Designing an antibody Fv against a RelE/ParE family toxin

The binder covers a surface of strands and neighbouring helices, where hydrophobic side chains and exposed backbone lie among charged residues. This surface belongs to a type II toxin-antitoxin system RelE/ParE family toxin from Methanosarcinales. Every structure and effect described here is computed by a predictive model, not measured.

Target sequence: MSFDVLVLPELFDRIPSELKQHIKSAIKELNDPFPGSGGNKKEIKGAGKVSYRLRVGNFRIFYNVDKDEKKVYVFDILTAEQAHKKYGRL

Starting Fv: VH: EVQLVESGGGLVQPGGSLRLSCAASGFTFSDYWMNWVRQAPGKGLEWVGQIRYWLNDYTTHYAESVKGRFTISRDDSKNSLYLQMNSLKTEDTAVYYCARGNFGLTISIDYWGQGTTVTVSS VL: DIVMTQTPLSLSVTPGQPASISCKSSQSVLFLDRGSALNWVLQKPGQSPQRLIYEASNRDSGVPDRFSGSGSGTDFTLKISRVEAEDVGVYYCMQSLRLPTFGQGTKLEIK

Predicted complex (target, then binder):
């Protein structure tokens, strides 16, 4: 049932210290990584890659899911503005 | 600078116990998986076990050769990794390395300590 | 467990000549579309192991470009274009997709 969540450690260095615990708590919810009806978790459709985004206030947390290995791989943590600049409209 | 320093090795009789420690510095220890890897005299590297981090509820995994006898723990407040070794056998004689698990595009082991020597003999 | 098989287990190379080490995994070590979780680790005489190459082909900082890794999935190769005396040691491939496992090691010597 539960997925192992892997995060690039340097991504935490860019989060303001007062928000780190909130973001870390939200990332722990990715042990259940698939979207529900609420929209906080969303599949991002693109060629050749299955990617998802978790919305946490003004932050967007981008991840891949490996169903076979039961792993979630968080590869980016950005503000909504940074995410728009880097990945376009999501 | 990432540093990993093992300690607690020594001479112990078969059936005995020993506890190894690894002191970490130069990085945010709590954000990384940690591994123990050993090397018997004149032999290759053998992965011993792994402890994951807070996102994975600190779950542990072990090589079959040590399962049930060895226990890995960590104390993130002290930047320390531990290996409790019970029911030691002569084949456990090795240099034991502390090794940091990291994530890039994939999973890896990126830094190794200097090692601490465990000798199990009568 | 994923079994890693290295060949050869020993190499004796004239300085300036190339060397090649093969590593095969019993299962694919490809992680999603991101890359292969295949590492090359060097242990020089009397020293601790140090990672040389990760993700099959990425050199760690400070690793000379005469070292190159290649391969994907199950078949991997480490090449040294011109062996130097400082390259002496034991080379291990290691997969890190699942619980880590190592090849047997390849001892590189200068003749």

Binder residues are marked VH or VL, and unmarked residues are the target's. Numbering runs sequentially along each chain and follows no antibody scheme. The starting Fv is the first running best.

1. Where does the variant with VH W33L, VH L55V and VL R98K land relative to the running best? Result: Far below it in predicted binding. Originally, VH W33 rests on L6, VH L55 nestles among V5, V7, I27 and K28, and VL R98 forms a salt bridge with E69. The variant cannot be placed reliably on the target, and no single swap can be blamed.

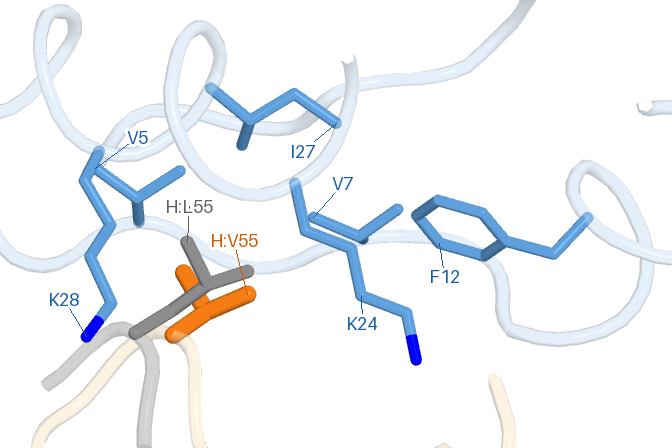
VH L55V, with the old side chain gray, the new one orange, and target residues including V5, V7, I27 and K28 blue. Here and below, any dashes link polar atoms that lie close in one sampled model; the text follows the consensus of the predictions, so the two can differ.

2. Does VH W33L alone compromise binding? Result: Yes, severely, according to the prediction. Shrinking this CDR-H1 residue is enough to leave the binding orientation uncertain. Leucine is hydrophobic too, but probably cannot replace the broad ring lying against L6.

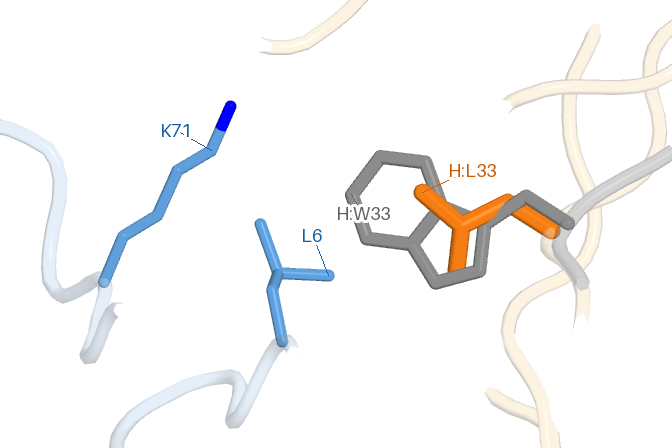
VH W33L beside target L6 and K71.

3. Is VH F103H harmful or helpful? Result: Very harmful, as modelled. In CDR-H3, histidine keeps phenylalanine's contact with L6 and adds a hydrogen bond to the V7 backbone. Elsewhere, VL D33 pairs with K49, while VH L55 loses V7. Burying a polar ring may cost more than the new bonds repay.

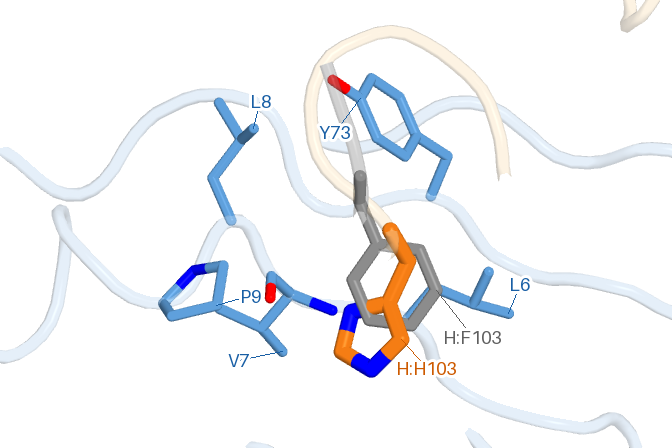
VH F103H with target L6, V7, L8, P9 and Y73.

4. Which is expected to bind more tightly, the variant with VH Y32L and VH D57Q or the running best? Result: The running best. Leucine still meets P9, as tyrosine does, but glutamine gives up the salt bridge to K28, which VH W54 now touches. The lost charge pair is a plausible cause, though the swaps are not separated.

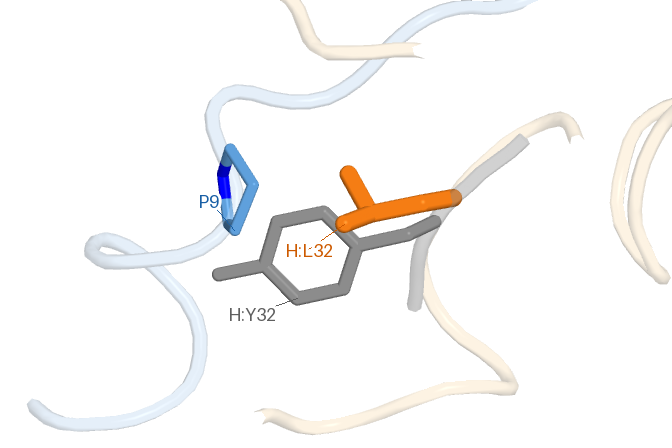
VH Y32L next to target P9.

5. Where does VL L32K land relative to the running best? Result: On par in the prediction, and it is not kept. This CDR-L1 position trades packing on D66 for a salt bridge with D68. A few contacts appear elsewhere, while VH D57 loses its bridge to K28, so gains and losses may cancel.

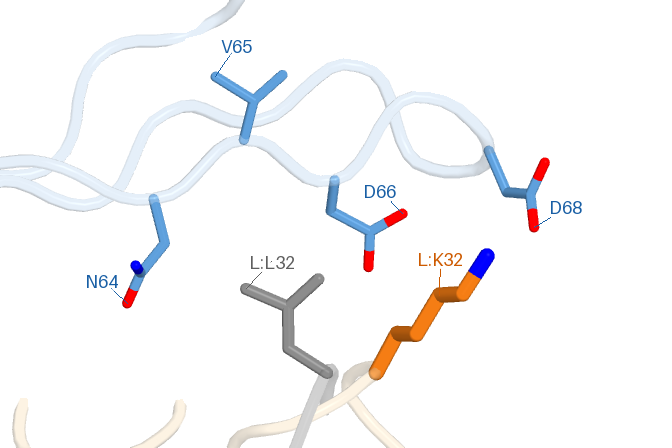
VL L32K near target N64, V65, D66 and D68.

6. Does VH N102Y compromise binding? Result: No, it strengthens predicted binding and joins the running best. Asparagine only grazes P9, whereas tyrosine lies against it and hydrogen-bonds to E10. The longer CDR-H3 side chain seems to suit this helix, offering a ring to the proline and a hydroxyl to the glutamate.

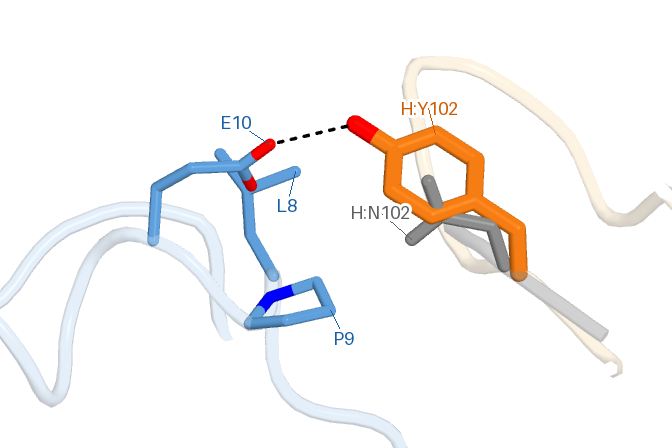
VH N102Y with target L8, P9 and E10.

7. Is pairing VH D31V with VH G104Y harmful or helpful? Result: Very harmful in the model, which finds no dependable placement. Beforehand, VH D31 touches F12 and pairs with K24, and the VH G104 backbone hydrogen-bonds to Y73. Valine removes a charge and tyrosine may crowd the loop; either could be responsible.

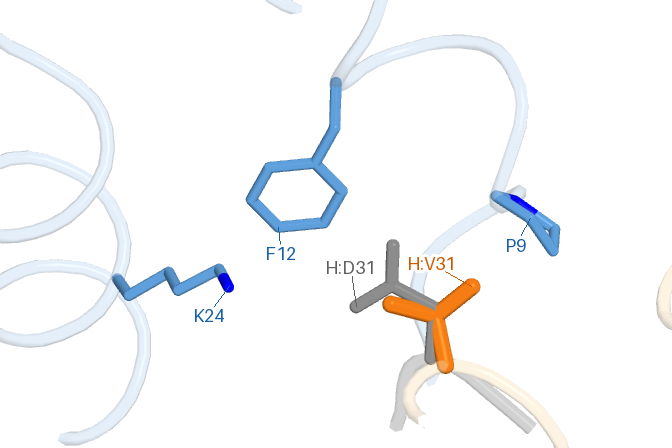
VH D31V with target P9, F12 and K24.

8. Which should bind more tightly, the variant with VH W54Q and VH I107Q or the running best? Result: The running best, by a wide predicted margin. There, VH W54 leans on K24, and VH I107 on L6 and K71. With glutamines, no trustworthy complex emerges, perhaps because one or both sites need nonpolar surface.

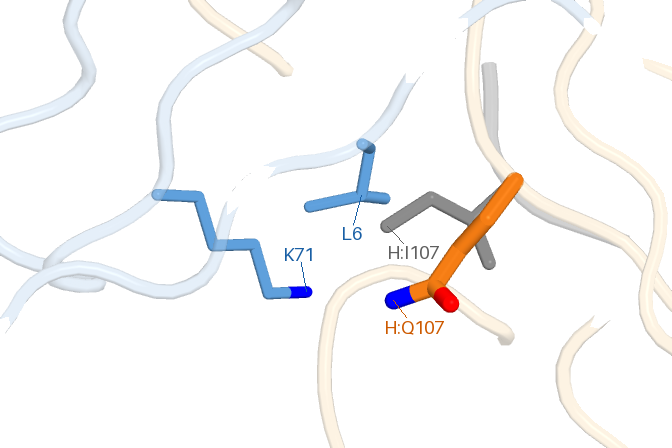
VH I107Q beside target L6 and K71.

9. Where does the variant with VH L55N and VL L32N land? Result: Far below the running best, as computed. VH L55 spans V5, V7, I27 and K28, but asparagine reaches only V5, and neighbouring VH N56 loses its hold on D4 and the V5 backbone. The VL swap gives up packing on N64 and D66. An amide probably suits the hydrophobic groove between strand and helix poorly, although the VL change may contribute.

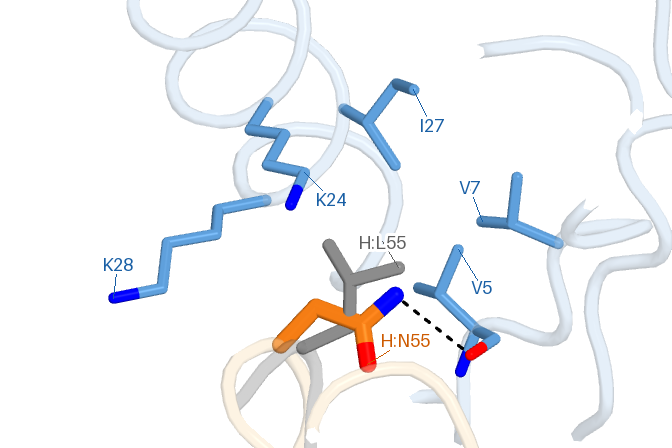
VH L55N among target V5, V7, K24, I27 and K28.

10. Do VH W54F and VL L97K together compromise binding? Result: No, modelled binding improves, and both are carried forward. In CDR-H2, phenylalanine lies against both K24 and K28, where tryptophan meets only K24. In CDR-L3, a salt bridge from lysine to E69 replaces a backbone hydrogen bond to K71. VH D31 also gains a bridge to K20. Better ring fit, charge pairing or both could explain the gain.

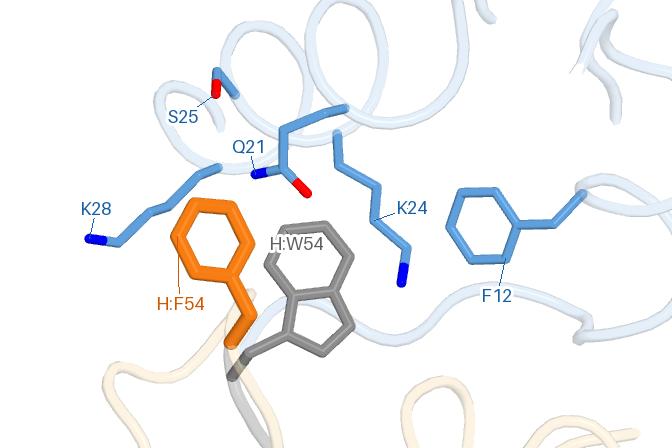
VH W54F with target F12, Q21, K24, S25 and K28.

11. Is VH D31F harmful or helpful? Result: Very harmful to predicted binding. Phenylalanine touches F12 and K24 but cannot reproduce aspartate's salt bridges to K20 and K24. The bridge from VL K97 to E69 also disappears. Beside these helix lysines, negative charge appears to matter more than extra packing.

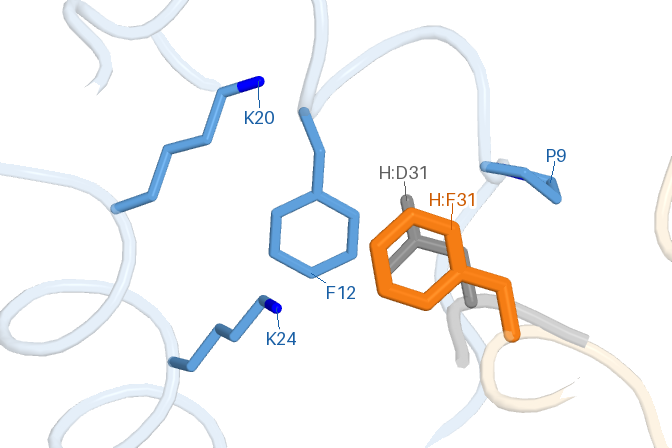
VH D31F near target P9, F12, K20 and K24.

12. Which is predicted to bind more tightly, the VL L32Y variant or the running best? Result: Neither; they look equivalent, so leucine stays. Tyrosine extends the contact from D66 to N64, V65 and Y73, and hydrogen-bonds to the V65 backbone. However, VH G104 loses its bond to Y73 and VH I107 leaves K71, possibly offsetting the gain.

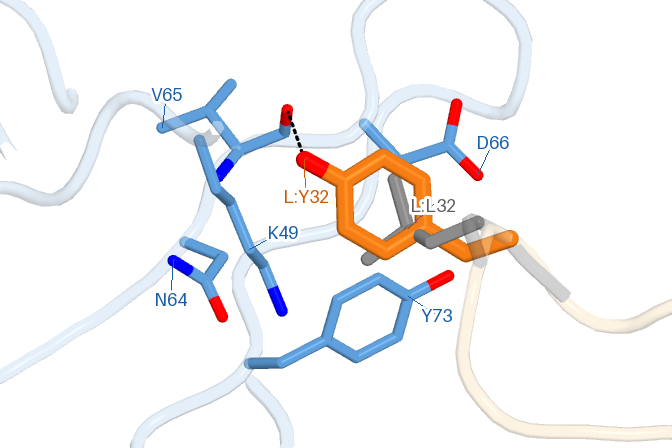
VL L32Y with target K49, N64, V65, D66 and Y73.

13. Where does VH D31K land relative to the running best? Result: Far below it in the prediction. Lysine pairs with D13, abandoning F12 and the bridges to K20 and K24. Nearby contacts rearrange, and VH Y53 loses its hydrogen bond to the V5 backbone. This again suggests that the position needs an acid facing the lysines.

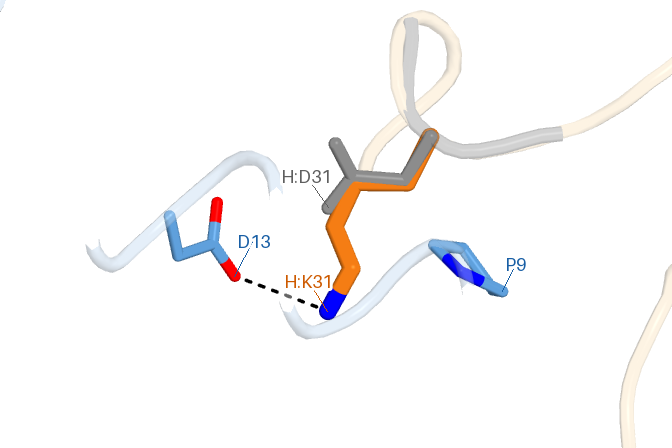
VH D31K near target P9 and D13, with the old binder laid onto the new pose.

14. Does combining VH R52K, VH F103L and VH L105R compromise binding? Result: No, computed binding strengthens, and all three enter the running best. Lysine preserves the salt bridge to D4 and adds packing there, while VH N56 regains its own D4 contact. Leucine keeps L6 but lets go of V7. Arginine merely brushes L8, much as its predecessor brushes Y73. A closer fit around D4 may help, but hydrogen bonds to Y73 and N64 vanish elsewhere, and the contacts do not clearly explain the gain.

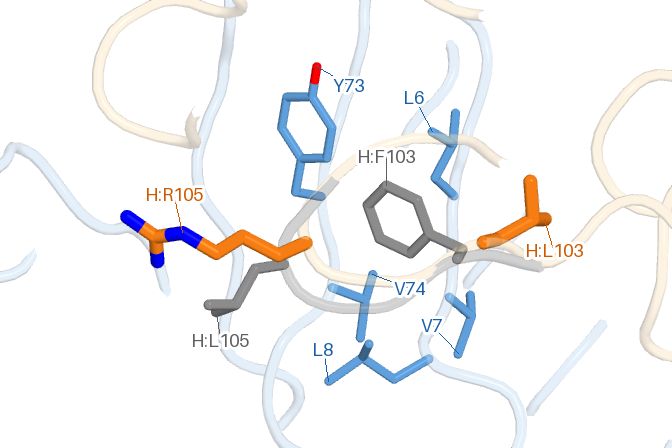
VH F103L and VH L105R with target L6, V7, L8, Y73 and V74.

15. Is VH F54W harmful or helpful? Result: Very harmful, the model suggests. The restored tryptophan still meets K24 but exchanges packing on K28 for a backbone hydrogen bond. VH L55 loses V7 and K24, and VH D31 loses K20. This lone reversal supports phenylalanine in the present background, probably because the smaller ring lets its neighbours settle.

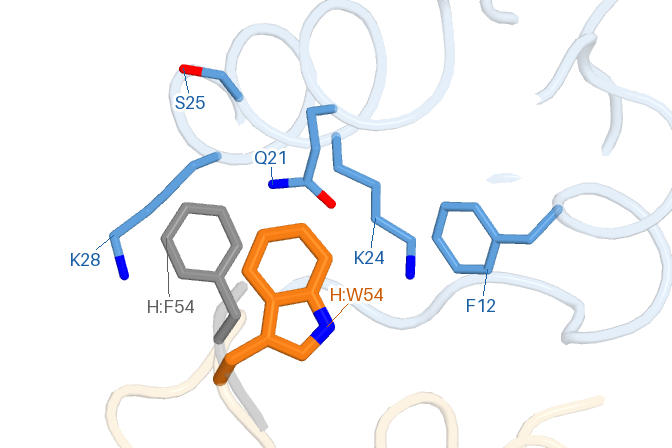
VH F54W beside target F12, Q21, K24, S25 and K28.

16. Which is expected to bind more tightly, the VH N56W variant or the running best? Result: The running best, by far. Tryptophan spreads across S2, F3, D4 and V5 but forfeits asparagine's hydrogen bond to the V5 backbone. CDR-H3 gains contacts, while VH D31 loses F12 and K20. A small polar group matched to the strand seems worth more than broad coverage.

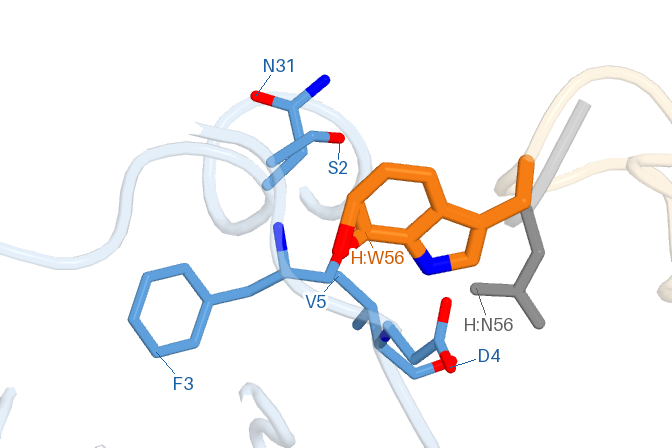
VH N56W with target S2, F3, D4 and V5.

17. Where does the variant with VH G104F and VL R98Y land? Result: Below the running best in modelled binding. Phenylalanine settles against L8, which glycine hardly reaches, but tyrosine drops arginine's salt bridge to E69. The lost charge pair, reduced loop flexibility or both may outweigh the added packing.

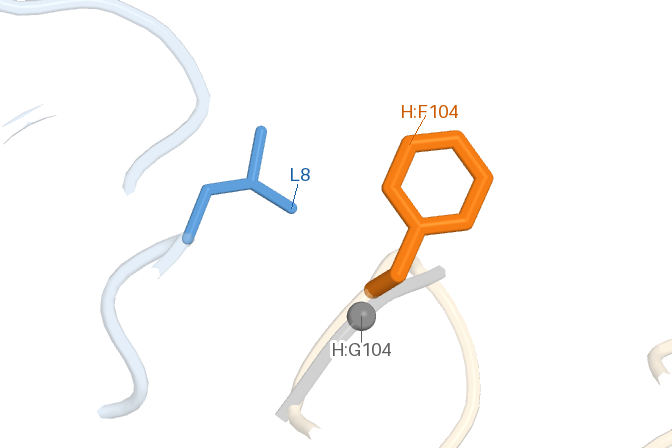
VH G104F next to target L8.

18. Do VH S30N, VH D31T and VH D57N together compromise binding? Result: Yes, predicted binding weakens. The first swap loses only a glancing contact with K24. VH T31 retains F12 without the bridges to K20 and K24, and VH N57 replaces a salt bridge to K28 with a hydrogen bond. Neutralizing both acids is a likely cause, though no swap is isolated.

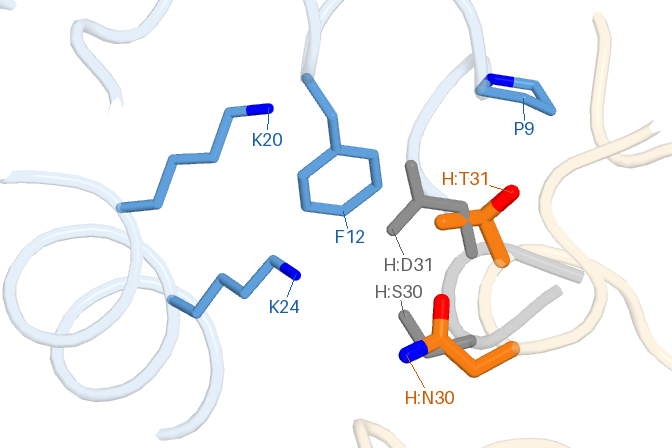
VH D31T and VH S30N with target P9, F12, K20 and K24.

The best design overall is variant 14, predicted to bind far better than the start and modelled with a confident interface. It carries VH R52K, VH W54F, VH N102Y, VH F103L, VH L105R and VL L97K.

Final Fv: VH: EVQLVESGGGLVQPGGSLRLSCAASGFTFSDYWMNWVRQAPGKGLEWVGQIKYFLNDYTTHYAESVKGRFTISRDDSKNSLYLQMNSLKTEDTAVYYCARGYLGRTISIDYWGQGTTVTVSS VL: DIVMTQTPLSLSVTPGQPASISCKSSQSVLFLDRGSALNWVLQKPGQSPQRLIYEASNRDSGVPDRFSGSGSGTDFTLKISRVEAEDVGVYYCMQSKRLPTFGQGTKLEIK

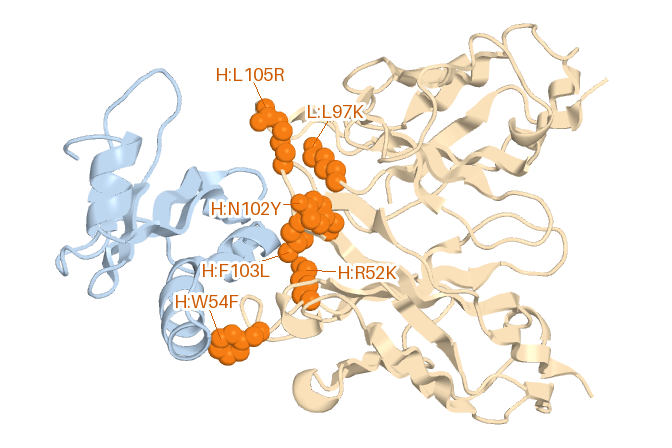
The whole final complex, with the target pale blue, the binder pale orange and the side chains that differ from the start as orange spheres.

At the centre of this interface, the predictions favor hydrophobic packing alongside backbone hydrogen bonds. The large ring of VH W33 covers L6 together with VH L103 and VH I107, while VH L55 fills the groove by V5, V7 and I27. VH Y53 and the small amide of VH N56 bond to the strand's backbone. On the helices, the preferred rings are VH F54 against K24 and K28, and VH Y102 against P9 and E10.

Around that centre, they favor complementary charges: acidic VH D31 for K20 and K24, acidic VH D57 for K28, basic VH K52 for D4, and basic VL K97 and VL R98 for E69. Of these, only VH D31 is supported by single swaps.

The predictions argue against removing that acid, shrinking VH W33 to leucine, placing histidine at VH 103, or putting tryptophan at VH 54 or VH 56. Combined swaps also caution, less directly, against polar residues at VH 55 and VH 107 and bulky rings at VH 104. Extra contacts alone, as with tyrosine at VL 32, need not improve predicted binding.